A cysteine on a β-strand is the most distinctive residue of the site considered here, which also takes in a helix and several loops. The target is a bacterial HTH asnC-type domain-containing protein, and the binder is a 76-residue minibinder.

Target sequence: MINIDDIDRKIIARLQIDGRASVTTLAGVLGLARGTVQARLTRLIDSRVIKRFTIDLGGLETHELVRAVMMIEVRGNTANSVQKALQRLPEVTSLHRTCGVWDLVIELETTSLYEFDGILSRIRELPGVSNSETCPLLRRIS

Starting design: RSMLEQFLEYWGLRLIESSPGALFRDERAIRSPRAMGYRLSDFSAASVYQSERGSRLVVKYDKNGEIAFANLSLAQ

Computed backbone of the complex, before any changes:
Amino acid sequence: MINIDDIDRKIIARLQIDGRASVTTLAGVLGLARGTVQARLTRLIDSRVIKRFTIDLGGLETHELVRAVMMIEVRGNTANSVQKALQRLPEVTSLHRTCGVWDLVIELETTSLYEFDGILSRIRELPGVSNSETCPLLRRIS
Amino acid sequence: RSMLEQFLEYWGLRLIESSPGALFRDERAIRSPRAMGYRLSDFSAASVYQSERGSRLVVKYDKNGEIAFANLSLAQ
Repeated sequence: MINIDDIDRKIIARLQIDGRASVTTLAGVLGLARGTVQARLTRLIDSRVIKRFTIDLGGLETHELVRAVMMIEVRGNTANSVQKALQRLPEVTSLHRTCGVWDLVIELETTSLYEFDGILSRIRELPGVSNSETCPLLRRIS
Repeated sequence: RSMLEQFLEYWGLRLIESSPGALFRDERAIRSPRAMGYRLSDFSAASVYQSERGSRLVVKYDKNGEIAFANLSLAQ
């Protein structure tokens, strides 16, 4: 884990408000050189302090998101490779290792059933995946 | 249109079993609920939907009649 300082925190705080803020905008708001901001942002992303940029949907569009929990069984020594492949998929919003019958538990989020069907197929076809069960989240409370 | 209705339409799923007010009786579908921390007593009813190709959606309801859990199995 890298050490983050006050400059890093200010960059993060501004991006939490405006995730599309340019390096130029950040530099201007913070009173810093563009090169400094760019180097800090790259380091925050590469170290995974900033894991990803995403959108926060409101209103009617949240009712159209397709969400599911998927339990995955992997063959013997393939858990690391399957985990890495899953981490590259933007539709995978969380990933956990488990013990017992299942090896991995993931959360999926897509904007359509077409994309959902596609991602299920891709995951089931990953080398090392031997079995899976999918639990769609059909009722949203909040 | 509910998310359930969208799933039913997309895969052509038709109701093949429903037990309103009945306890969960399909023991084959308890594996995923237990992995997610559910107990059988958490459910009061279940509906099973199936497509001609064999895709299957099992929906389980809580004591208030709200959807609590679902399991989707797609045909090859």

All structures and changes in binding are computed predictions, and none has been confirmed by measurement. Each round compares a variant with the reference, the best design so far, beginning with the starting design.

## Round 1: V59W

V59W enlarges a valine on the binder's third strand that only grazes target Leu138. The substitution is predicted to weaken binding. Trp59 packs against Leu138, but binder Leu4 loses that contact, and binder Met3 and Phe7 lose target Val66. The indole probably displaces the first helix, at a cost that new contacts elsewhere do not repay.

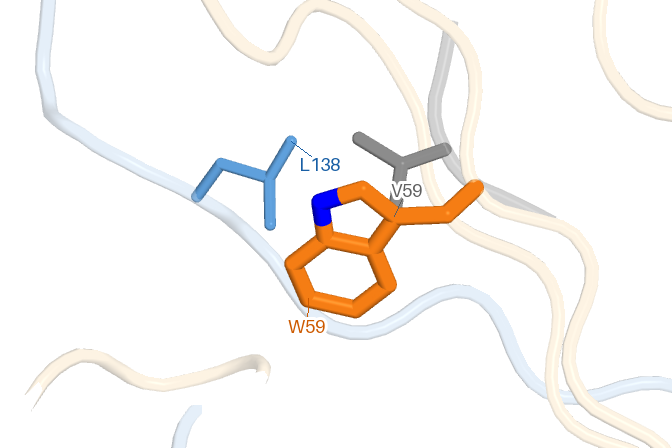
V59W beside target Leu138, with the old side chain in gray, the new one in orange and the target in blue. These views use one predicted model apiece and draw its polar contacts as dashes; the text goes by what most predictions agree on, which may be fewer bonds.

## Round 2: Y10L

Y10L replaces a first-helix tyrosine that lies against target Leu113, Tyr114 and Asp117 and hydrogen-bonds to the aspartate. This binder is predicted to bind far more weakly than the reference. No reliable bound arrangement emerges, plausibly because leucine supplies neither the broad ring nor the hydroxyl.

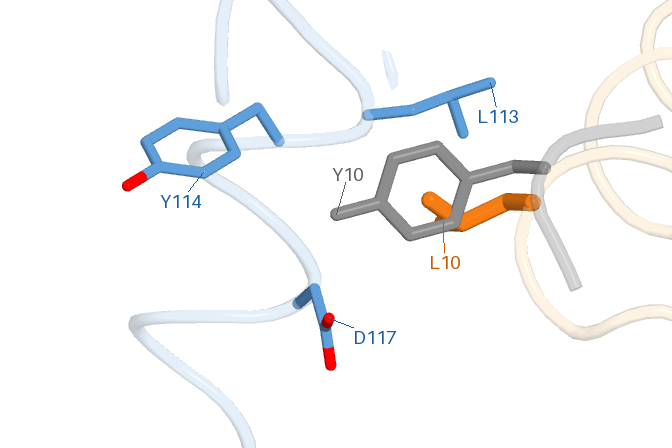
Y10L with target Leu113, Tyr114 and Asp117.

## Round 3: A35R

A35R lengthens a third-helix alanine in marginal contact with target Met71 and Trp102. Predicted binding is preserved, and the reference stands. Arg35 reaches target Val101, so this position appears to have room for a long side chain without rewarding arginine.

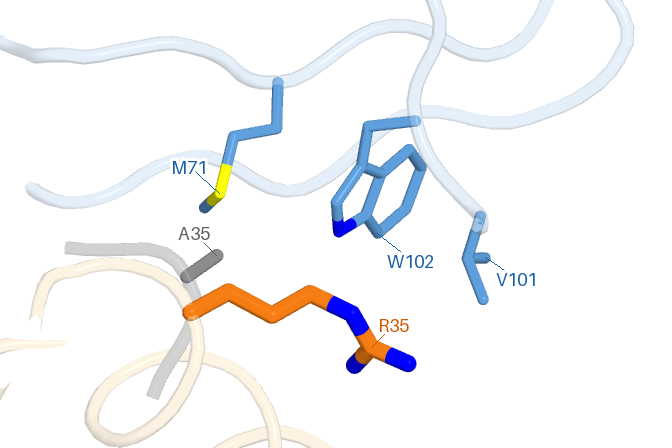
A35R with target Met71, Val101 and Trp102.

## Round 4: F7I

F7I alters a first-helix residue nestled among target Val66, Leu113, Phe116, Pro136 and Leu138. Computed affinity stays at about the level of the reference, which keeps its phenylalanine. Ile7 retains only Leu113 and Pro136, suggesting that a smaller hydrophobic side chain suffices here.

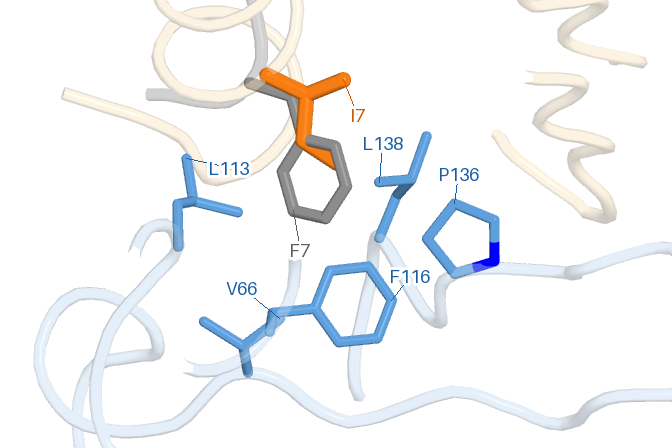
F7I among target Val66, Leu113, Phe116, Pro136 and Leu138.

## Round 5: F69R

F69R replaces a fourth-strand phenylalanine that rests on target Cys135. The prediction is probably best read as no real difference in affinity, and the substitution is not kept. Arg69 hardly reaches the cysteine, so the ring seems dispensable. Elsewhere, binder Arg28 meets target Glu133, while binder Met36 leaves target Val69 and binder Glu66 loses its salt bridge to target Arg139.

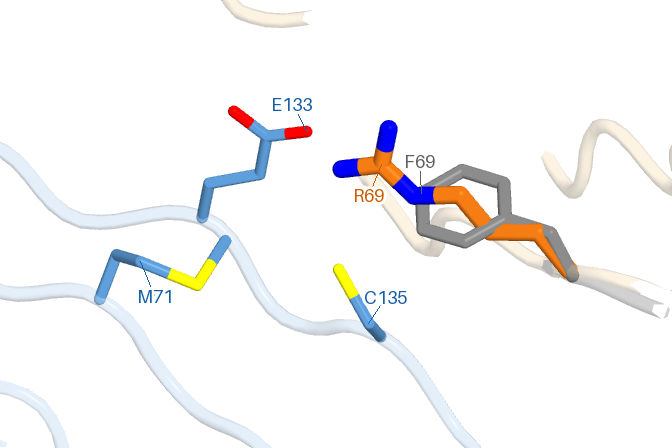
F69R with target Met71, Glu133 and Cys135.

## Round 6: A22S

A22S adds a hydroxyl to a second-helix residue with no lasting target contact. The substitution does not appreciably move predicted binding and is set aside. Ser22 also stays clear of the target, which likely explains the indifference.

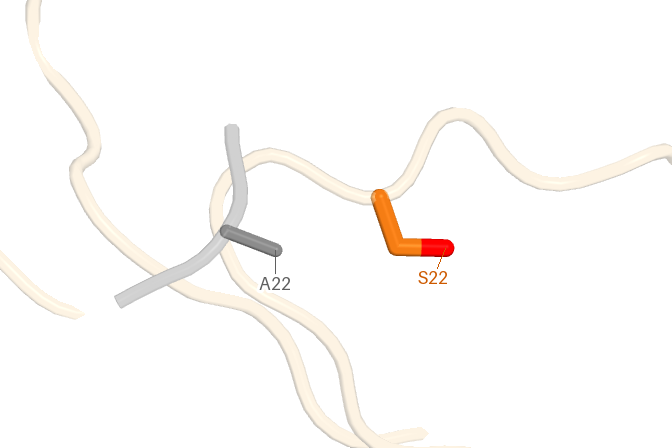
A22S, with the old binder laid onto the new pose and no target residue near enough to draw.

## Round 7: G21A and N71H

G21A changes a second-helix glycine that does not engage the target, and N71H a fourth-strand asparagine that skims target Glu133 through Pro136. Together they improve predicted binding, and this variant becomes the reference. His71 and binder Arg28 now pack against Glu133, while Ala21 stays off the interface. The imidazole may cover the target strand better, and alanine may steady its helix, but their contributions cannot be separated.

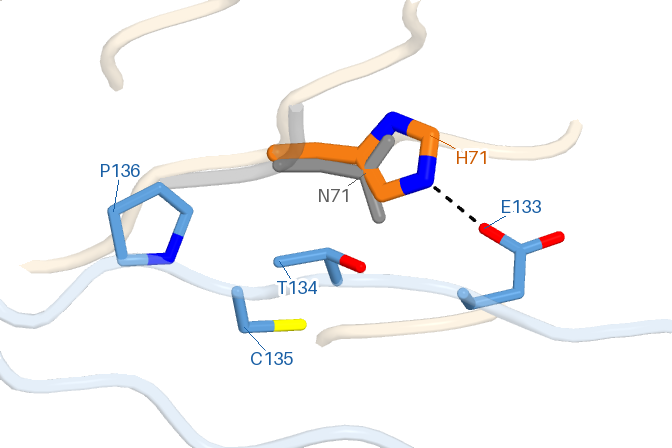
N71H with target Glu133, Thr134, Cys135 and Pro136.

## Round 8: A68P and H71N

A68P alters a fourth-strand alanine without a steady target partner, while H71N reverts the histidine lying on target Glu133. This binder is expected to bind more weakly than the reference. Asn71 packs against Glu133 and hydrogen-bonds to it, but binder Arg28 and Ser32 lose their contacts with that glutamate. Proline, lacking an amide hydrogen, may disturb the strand, although losing the histidine could also be responsible.

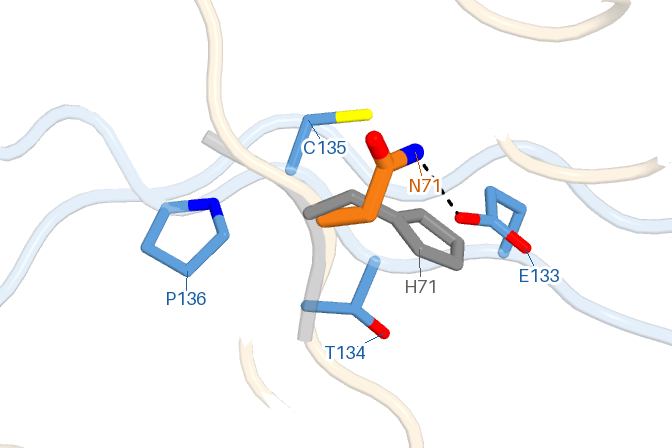
H71N with target Glu133, Thr134, Cys135 and Pro136.

## Round 9: W11N and L72T

W11N removes a first-helix indole from target Leu113, Phe116 and Asp117. L72T shortens a fourth-strand leucine that touches target Pro136 and shares a backbone hydrogen bond with target Thr134. Modelled binding is greatly diminished, and the variant cannot be placed with confidence. Both substitutions trade hydrophobic surface for smaller polar groups, so either could account for the loss.

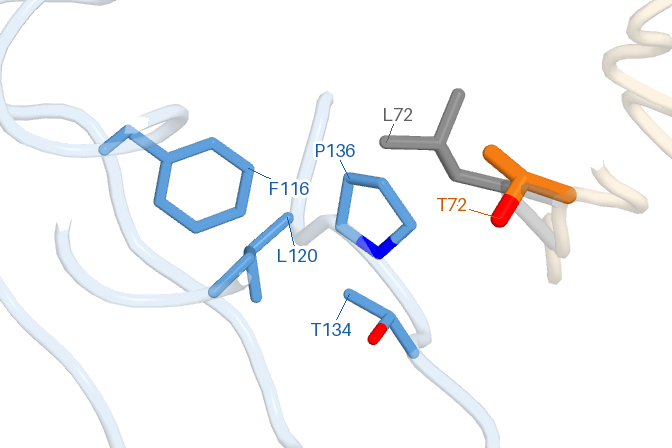
L72T, laid onto the earlier design's pose, with target Phe116, Leu120, Thr134 and Pro136.

## Round 10: V59W and A70W

V59W returns alongside A70W on the fourth strand; the valine brushes target Leu138, and the alanine sits directly against it. Relative to the reference, the pair sharply lowers predicted affinity. No dependable complex results, perhaps because two indoles overcrowd Leu138. The milder loss with V59W alone, on the earlier reference, suggests that A70W adds to the damage.

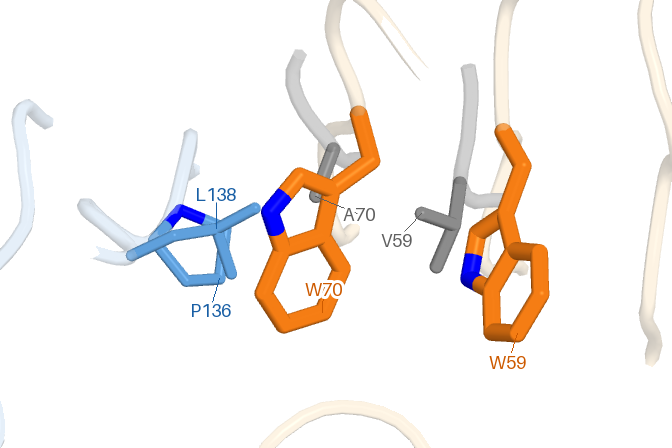
A70W and V59W with target Pro136 and Leu138.

## Round 11: E66Q and L74D

E66Q neutralizes a loop glutamate lying against target Arg139, and L74D charges a loop leucine at the fringe of target Asp117, Leu120 and Arg124. The computed result points to a loss in affinity. Gln66 still touches Arg139, while Asp74 forms a salt bridge with Arg124 but also approaches Asp117, and binder Met36 leaves target Cys135. Repulsion between the aspartates, or the missing charge beside Arg139, may outweigh the new bridge.

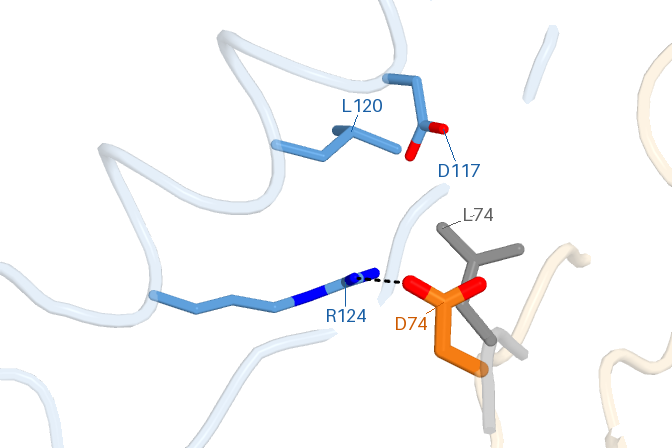
L74D with target Asp117, Leu120 and Arg124.

## Round 12: L57V and E66Y

L57V trims a third-strand leucine in slight contact with target Pro136 and Leu138, and E66Y replaces the glutamate beside target Arg139. The pair merits attention because it severely impairs predicted binding. Val57 no longer holds any target contact and Tyr66 still meets Arg139, modest changes that do not explain so large a loss.

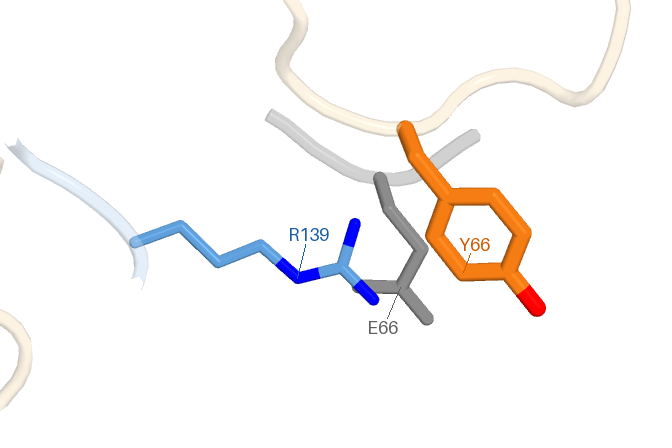
E66Y with target Arg139.

## Round 13: P33A

P33A replaces a third-helix proline that has no stable contact with the target. It greatly improves predicted binding and is carried forward in the new reference. Ala33 also lies off the interface, and binder Ser32 loses its hydrogen bond to target Glu133, so contacts do not explain the gain. Alanine restores a backbone amide hydrogen and may let the helix settle into a more favorable shape.

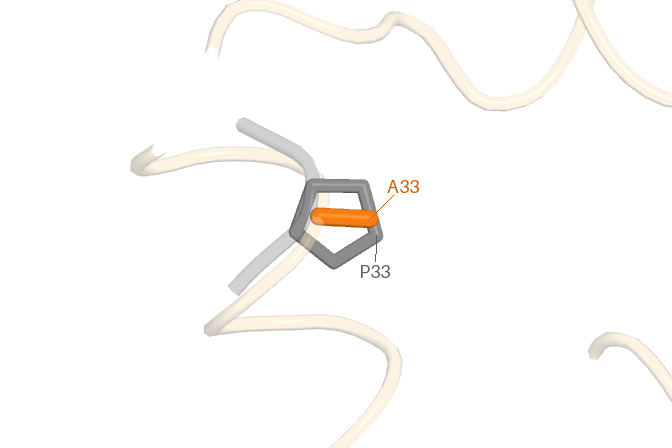
P33A, with no target residue near enough to draw.

## Round 14: F7Y and M36Y

F7Y adds a hydroxyl to the first-helix ring enclosed by hydrophobic target residues, and M36Y replaces a third-helix methionine spanning target Val69 and Cys135. Predicted binding is diminished. Tyr7 keeps the phenylalanine's partners, but Tyr36 loses Cys135 and binder Ala35 loses target Met71, although binder Arg28 gains a hydrogen bond to the backbone of target Ser132. Burying a hydroxyl may be costly, or a rigid ring may fit less well than flexible methionine.

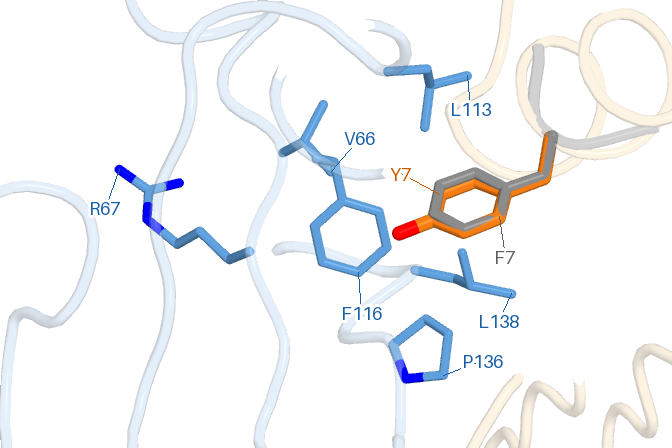
F7Y among target Val66, Arg67, Leu113, Phe116, Pro136 and Leu138.

## Round 15: M3W and Y10N

On the first helix, M3W enlarges a methionine touching target Glu64, Val66 and Leu138, while Y10N removes the ring that meets target Leu113, Tyr114 and Asp117. Against the reference, computed affinity falls steeply, and no trustworthy binding mode is found. Given round 2, losing Tyr10 may be explanation enough, and the effect of Trp3 remains unresolved.

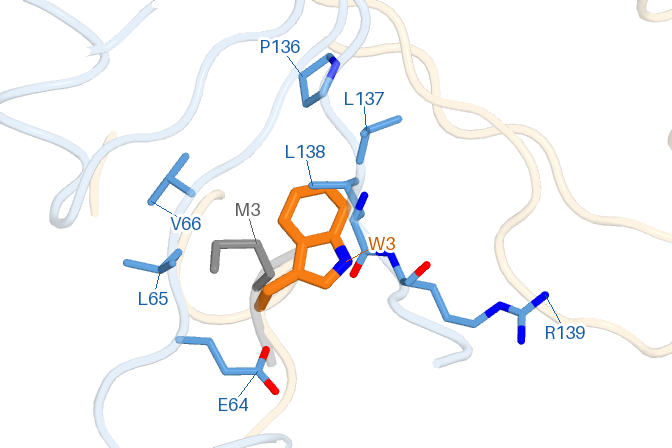
M3W, laid onto the earlier design's pose, with target Glu64 to Val66 and Pro136 to Arg139.

## Round 16: E66S and A70Q

E66S shortens the loop glutamate beside target Arg139, and A70Q extends the strand alanine on target Leu138. The prediction indicates a large loss in affinity. Gln70 keeps Leu138 and hydrogen-bonds to the backbone of target Pro136. Ser66, however, only grazes target Ile141 and Ser142, binder Ile67 loses its backbone hydrogen bond to Arg139, and binder Ala35 leaves target Met71. Either substitution may loosen the loop's hold on the arginine.

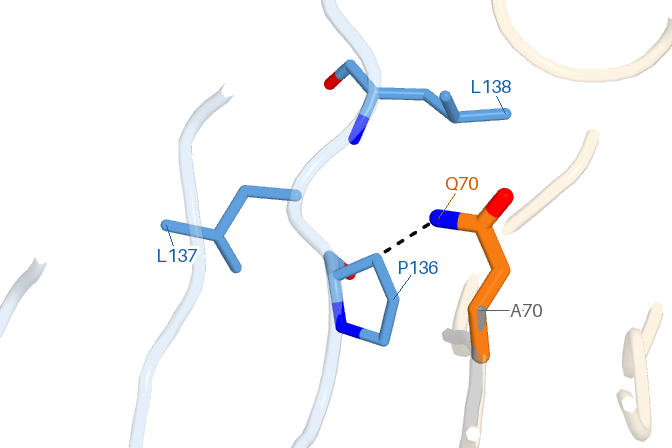
A70Q with target Pro136, Leu137 and Leu138.

## The resulting design

The best design overall is that of round 13, which carries G21A, P33A and N71H and is predicted to bind far better than the starting design.

Final sequence: RSMLEQFLEYWGLRLIESSPAALFRDERAIRSARAMGYRLSDFSAASVYQSERGSRLVVKYDKNGEIAFAHLSLAQ

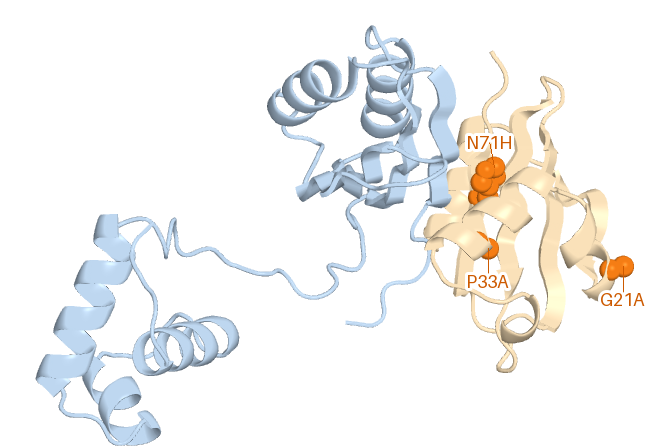
The final complex, with the target in pale blue, the binder in pale orange and side chains that differ from the start as orange spheres.

The predictions favor a binder that covers the target's hydrophobic surface with a helix and pairs with its strand. On the binder's first helix, Tyr10 has the clearest support, setting a ring against target Leu113 and Tyr114 and a hydrogen bond on Asp117. Binder Trp11 probably contributes as well, though it is never changed alone, and position 7 accepts either phenylalanine or isoleucine. On the binder's fourth strand, Leu72 pairs with target Thr134 and covers Pro136, while His71 engages target Glu133.

Around target Leu138, the favored binder keeps aliphatic side chains at positions 3, 4, 59 and 67 and a small one at 70. It also retains Glu66 beside target Arg139 and Met36 over target Val69 and Cys135, although the evidence for both comes from paired substitutions. Binder positions 22, 35 and 69 tolerate the changes tried, and alanine is strongly preferred to proline at 33. The predictions argue against removing Tyr10 or crowding target Leu138 with tryptophan and, less certainly, against proline in the fourth strand or an acidic side chain near target Asp117.